The target is an RrF2 family transcriptional regulator from Eubacteriales, possibly a single domain of it.

Target sequence: MQLKQSTDYAIRIVMYLAEKQQIANSEEISTQMCIPQSVVATLAMPLQKAGILTTLRGVGGGFALCRRPEDISLYEIVNLMEGTTRINRCLEPDGFCSRNGVETCKLHRYYQKVQTGVDKAFQEMTIAKLLNDE

Starting nanobody, numbered sequentially along the chain: EVQLQASGGGLVQAGGSLRLSCAASGSIVNMFHTAWYRQSPGKERELVAKSRGGTTSYADSVKGRFTISNDAAKNTVDLQMNSLKPEDTAVYYCNADVPTVEGRRVSYDAVWGQGTQVTVSS

Nothing here was measured in the laboratory; all structures and effects on binding are computed predictions.

The first round applies R105Y+Y108G to the binder's CDR3. R105 only grazes target Q21 and Q22, whereas Y108 lies against target L65, R67 and R68 and hydrogen bonds to the L65 backbone. Predicted affinity is lower, and the starting design is kept. The variant cannot be placed on the target with confidence. Glycine gives up the entire ring and loosens the backbone, a plausible cause, although the edits are not separated.

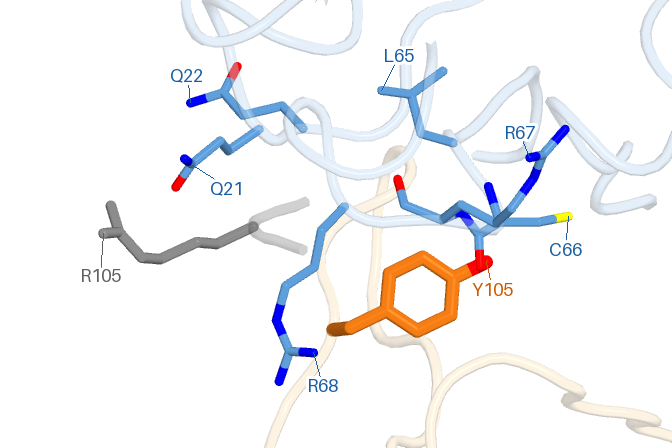
R105Y laid onto the earlier pose near target Q21 and Q22, with the old side chain gray, the new one orange and target residues blue. The close-ups each come from a single predicted structure, whose polar contacts are dashed; the description keeps to bonds found in a majority of the models.

Round two, I28L+Y108E, exchanges a CDR1 residue that touches target L56 for its isomer and puts an acid in place of the Y108 ring. The pair is expected to reduce affinity. No reliable binding mode emerges. Glutamate might seem a natural partner for the target's arginines, but complementary charge may be a poor substitute for a broad, flat surface.

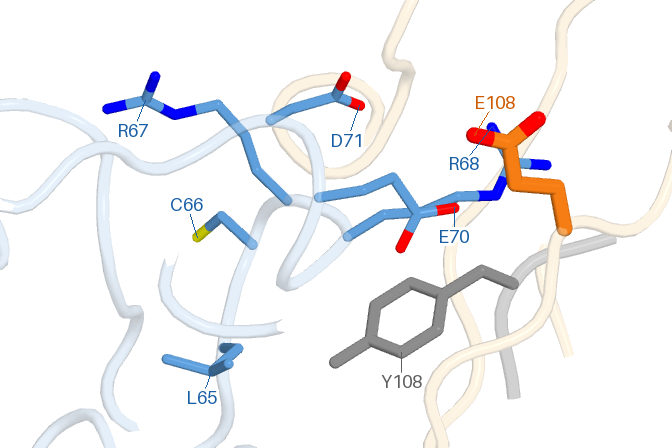
Y108E laid onto the earlier pose beside target L65, R67 and R68.

In round three, D97S+R105W changes the CDR3 aspartate that forms a salt bridge with target R68, along with the peripheral R105. The result is computed to be unfavorable, with an uncertain pose. Serine is short and neutral and cannot supply the ion pair, which may matter more than the added bulk at 105.

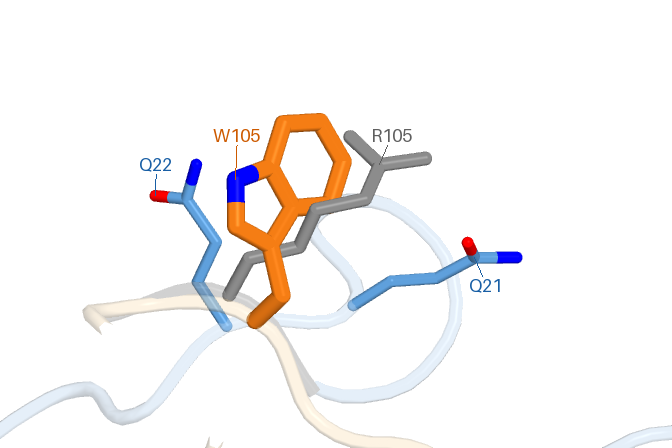
R105W with target Q21 and Q22.

N30L+D97W follows in round four. Binder N30, in CDR1, rests against target C66, and D97 is the partner of target R68. Predicted affinity decreases, and the complex is again poorly defined. Both edits trade a small polar group for a larger hydrophobic one, so lost polar pairing and crowding are both possible explanations.

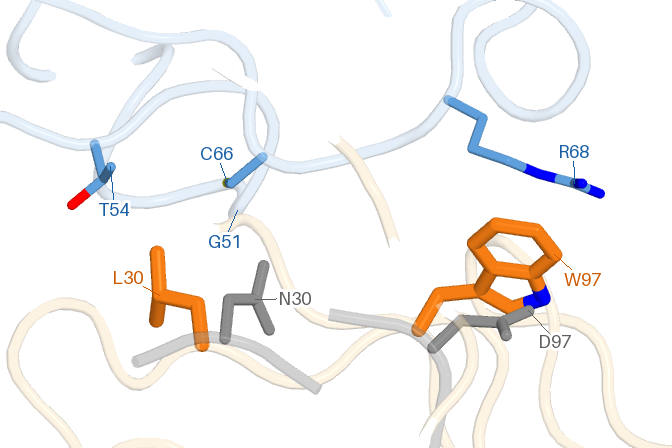
N30L+D97W with target T54, C66 and R68.

Round five makes the single edit I28V, shortening the binder side chain that meets L56 on a target strand. It is predicted to be damaging. With no dependable pose, the cause is uncertain, but isoleucine's extra carbon may be needed to reach L56 or to support the shape of CDR1.

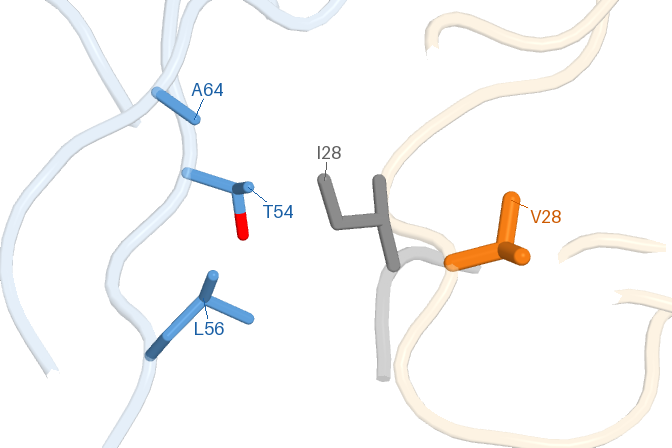
I28V laid onto the earlier pose near target T54, L56 and A64.

Round six combines G53H+R104L. G53, in the binder's CDR2, has no lasting contact with the target. R104, in CDR3, hydrogen bonds to the backbone of target I23, partly through its own backbone, and forms a salt bridge with target E28. Predicted affinity is lower, and the binder's position is unresolved. Leucine lacks arginine's polar chemistry, while histidine restricts a formerly flexible backbone; this round cannot distinguish their effects.

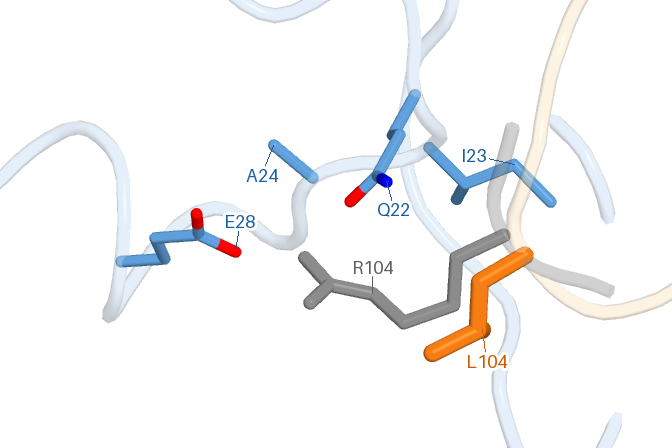
R104L with target Q22, I23 and E28.

V106S+Y108K, in round seven, alters two CDR3 positions. V106 sits against target Q21 and Q22 and shares a backbone hydrogen bond with Q21, while Y108 covers target L65, R67 and R68. The combination is computed to be unfavorable and yields no trustworthy complex. Serine offers less packing surface, and lysine would bring positive charge close to the target's arginines.

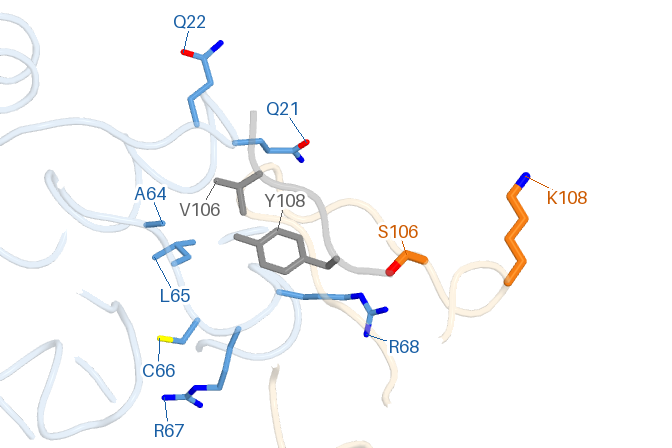
V106S+Y108K laid onto the earlier pose with target Q21, Q22, L65, R67 and R68.

Round eight tests R105K+Y108R, conserving the charge at the edge of the target's Q21 loop and replacing the tyrosine beside target R67 and R68. This is expected to reduce affinity. The pose is uncertain here too. Since the edit at 105 is mild, suspicion falls on 108, where arginine offers a planar group but also a potentially repulsive charge.

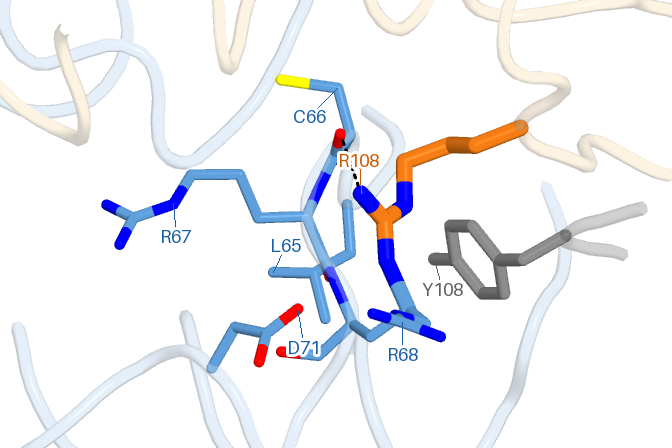
Y108R with target L65, R67 and R68.

In round nine, I28V+F32P changes the CDR1 residues that touch target L56 and R67, respectively. Predicted affinity decreases, leaving the starting sequence as the best design so far. No convincing placement is found. Proline removes a ring and constrains the loop, but I28V is unfavorable by itself, so little can be concluded about position 32.

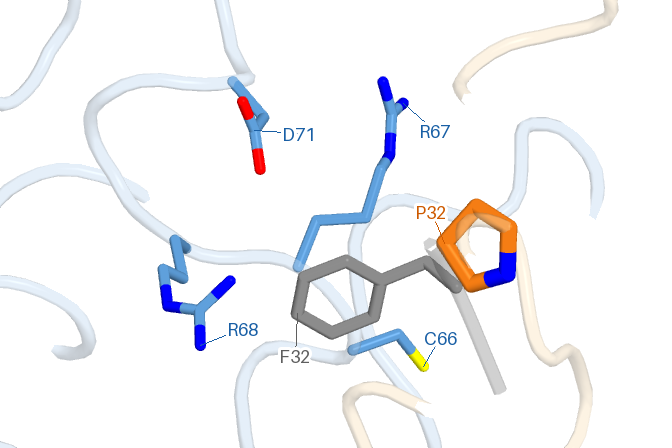
F32P laid onto the earlier pose near target C66, R67 and D71.

Round ten makes Y108W alone, enlarging the binder ring that lies against target L65, R67 and R68. The edit is expected to enhance affinity and is carried forward. Tryptophan preserves the tyrosine's contacts, extends to target Q21 and P69, and adds a hydrogen bond to the R67 backbone. The broader indole probably fits better because it spans neighboring stretches of the target while still offering a hydrogen bond donor.

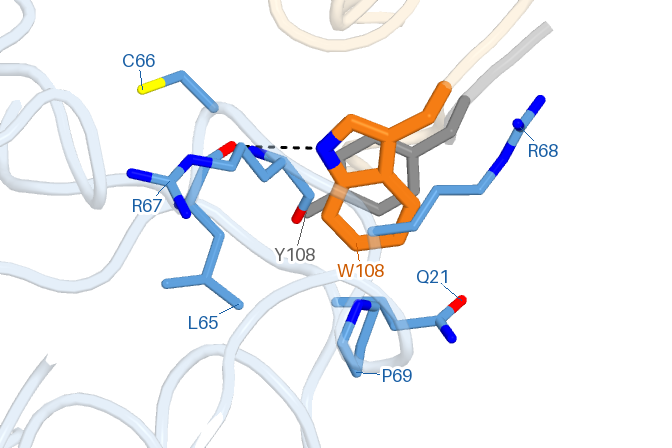
Y108W with target Q21, L65, R67, R68 and P69.

Round eleven adds S27Y+F32Q to this new design. In CDR1, S27 brushes target T54 and L56, and F32 now contacts target D71 as well as R67. Predicted affinity is lower, so neither edit is kept. Y27 finds no stable partner, Q32 retains only a faint contact with R67, and W108 loses its bond to the R67 backbone. Reduced packing around that arginine is a likely contributor.

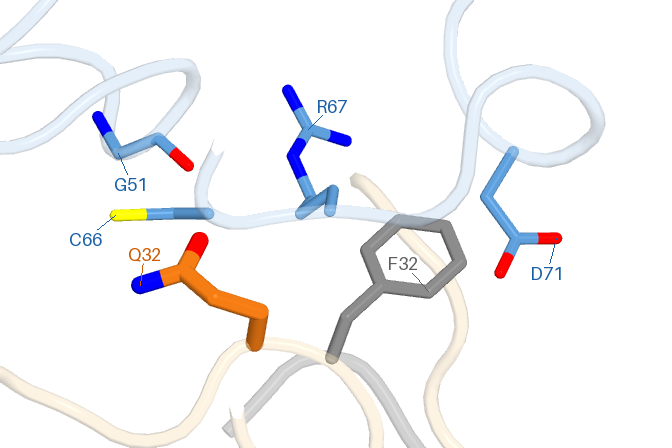
F32Q with target C66, R67 and D71.

G53H+P99A comes in round twelve. Binder G53 has no regular target partner, and P99, in CDR3, touches target C66. The pair is predicted to be advantageous and joins W108 in the best design so far. H53 lies against target R67 and hydrogen bonds to it, while A99 maintains the C66 contact. Binder V29 now meets target T54, H33 meets D71, and F32 shifts from D71 to R68; a bond from the W108 backbone to R68 disappears. Recruiting CDR2 may explain the gain, but so may relaxing CDR3 by removing proline. G53H also appeared in round six, so its value cannot be judged apart from its companion edits and background.

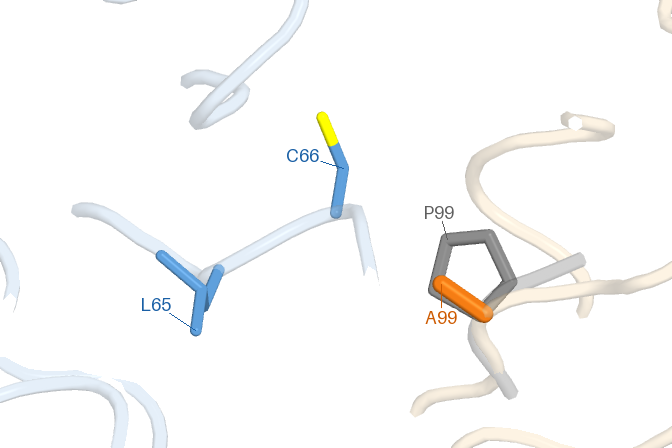
P99A with target L65 and C66.

Round thirteen tries F32Y+R104S. Binder F32 rests against target R67 and R68, and R104 engages the I23 backbone and E28. The edits are predicted to be tolerated, with affinity about the same, and are not adopted. Y32 stays against R67 and hydrogen bonds to the R68 backbone. S104 keeps the backbone pairing with I23 but gives up the side chain bonds. Binder V106 gains contact with target A64, while D97 loses packing against R68. The E28 salt bridge thus appears dispensable, or its loss is offset.

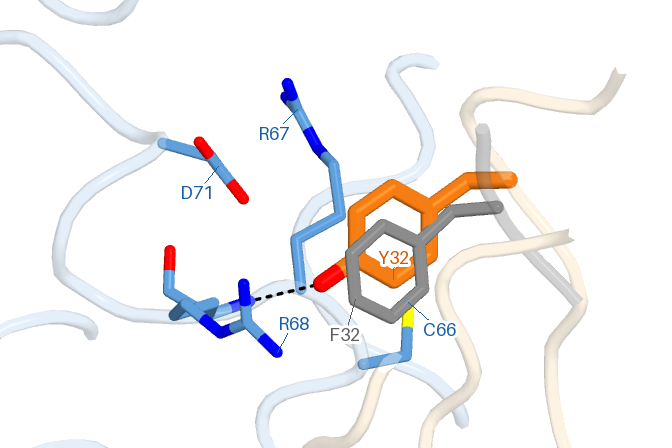
F32Y with target R67, R68 and D71.

In round fourteen, F32E+V106Q replaces the binder ring beside target R67 and R68 and the valine beside target Q21 and Q22. Predicted affinity is essentially unchanged, and the best design so far stands. E32 still touches R67, though without a salt bridge. Q106 retains the valine's contacts, reaches A64, and hydrogen bonds to the backbones of target L17, Q22 and L65. Binder R104 settles against I23, but V29, A99 and W108 lose their contacts with T54, C66 and Q21, respectively. The new polar bonds may simply balance lost packing and the cost of shedding water.

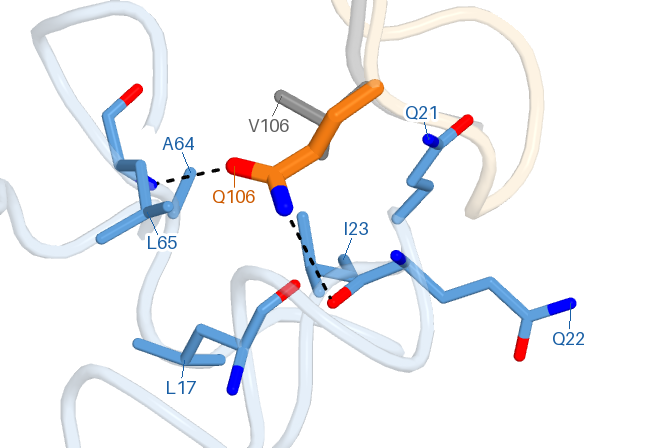
V106Q with target L17, Q21, Q22, A64 and L65.

Round fifteen makes N30D+V101G. Binder N30 now hydrogen bonds to the backbone of target C66 as well as touching it, and V101, in CDR3, lies against target I23 and L56. Predicted affinity decreases sharply, and no credible pose remains. Aspartate lacks the amide that can donate to a backbone carbonyl, and glycine strips away a hydrophobic contact. Either could account for the drop.

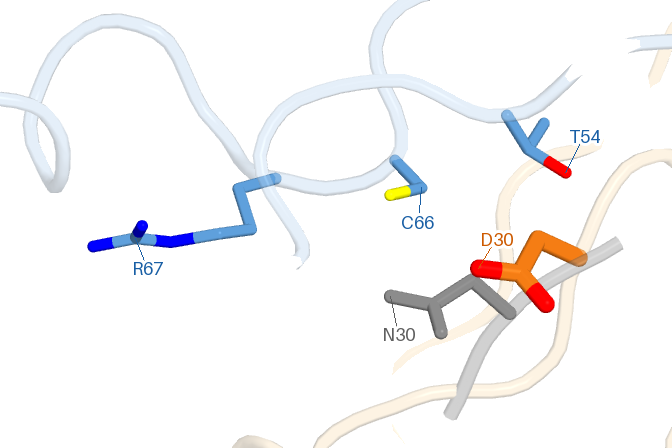
N30D with target T54, C66 and R67.

V106A alone, in round sixteen, trims the binder side chain next to target Q21 and Q22. It is computed to be unfavorable and is discarded. Alanine keeps its packing and backbone bond with Q21 but no longer reaches Q22, and a new bond from binder R104 to the target G60 backbone does not compensate. Together with the tolerated glutamine, this suggests that 106 needs sufficient size but need not be hydrophobic.

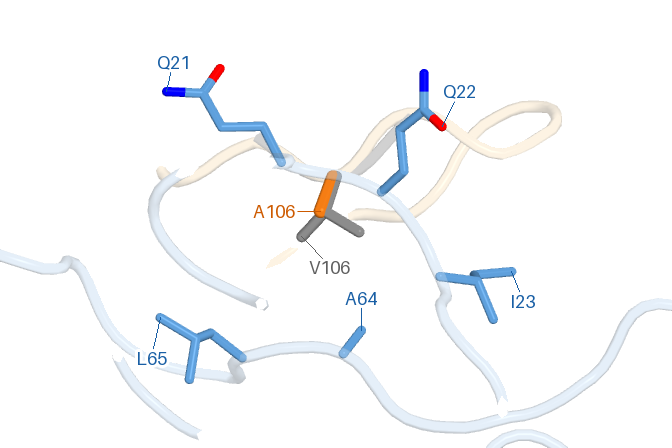
V106A with target Q21, Q22 and A64.

Round seventeen introduces V29I+H33I in CDR1, where V29 touches target T54 and H33 touches target D71. Predicted affinity is much higher, and both edits are carried forward. I29 spans T54 and C66, while I33 makes only slight contact with D71. That aspartate now contacts binder F32 and hydrogen bonds to H53, and binder R104 bonds to the target G60 backbone. Better filling at 29 and a rearrangement around D71 are both plausible causes, and neither edit can take sole credit.

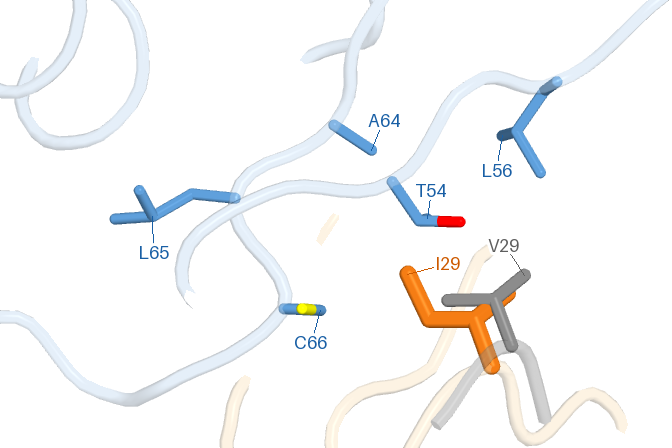
V29I with target T54, L56 and C66.

Round eighteen applies A99L+W108Y, enlarging the binder residue against target C66 and returning to tyrosine where tryptophan spans target Q21, L65 and R67 to P69. The pair is predicted to be strongly damaging and is dropped. L99 still touches only C66, while Y108 loses Q21, P69 and the R67 backbone bond. Binder N30 loses its hydrogen bond to C66, and F32 and H53 lose their interactions with D71. New contacts from binder I29, F32 and R104 do not make up for this. The reversion at 108 probably contributes, given round ten, and leucine may also displace the neighboring loops.

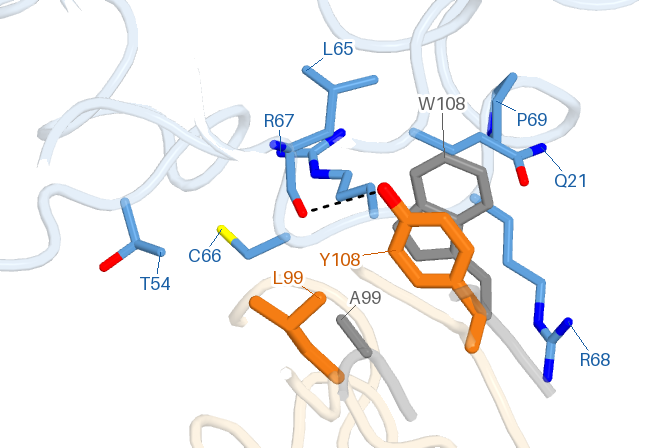
A99L+W108Y with target Q21, L65, C66, R67 and P69.

The best design overall is that of round seventeen, carrying V29I+H33I+G53H+P99A+Y108W. Its modelled interface is confident, and its predicted affinity is far higher than at the start.

Final nanobody: EVQLQASGGGLVQAGGSLRLSCAASGSIINMFITAWYRQSPGKERELVAKSRHGTTSYADSVKGRFTISNDAAKNTVDLQMNSLKPEDTAVYYCNADVATVEGRRVSWDAVWGQGTQVTVSS

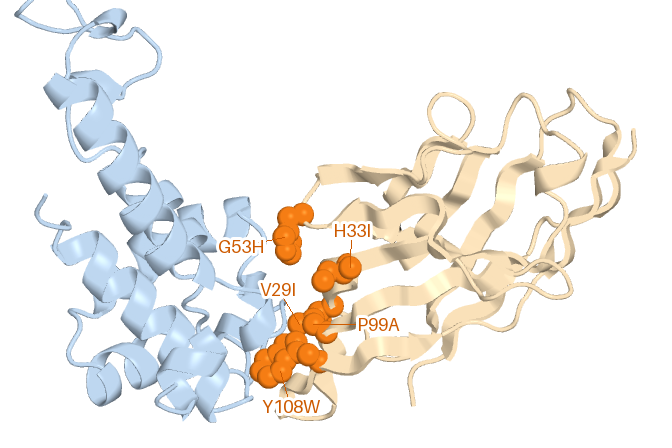
The final complex, with the target pale blue, the binder pale orange and side chains that differ from the start as orange spheres.

The predictions favor a binder that covers the target from L65 to D71 while pairing backbone to backbone with Q21 and I23. The clearest preference is for a large aromatic donor at binder 108, with tryptophan ahead of tyrosine. Around target C66, they favor isoleucine at binder 29, an asparagine amide at 30 and a small residue at 99, although this evidence comes from paired edits. Target R67, R68 and D71 are served by binder F32, by H53, which accompanies I33 in the best arrangement, and by salt bridges from D97 to R68 and R52 to D71. The latter forms despite R52 lying near the like-charged R67, and R52 itself is never varied.

Elsewhere, the predictions favor retaining binder I28, a hydrophobic side chain at 101 against target I23 and L56, and something larger than alanine at 106. Positions 32 and 104 allow some latitude, at least in certain combinations. The single edits to avoid are I28V and V106A. Glycine or charge at 108, loss of the acid at 97, and replacement of N30 also warrant caution, since each appears only in pairs with lower predicted affinity.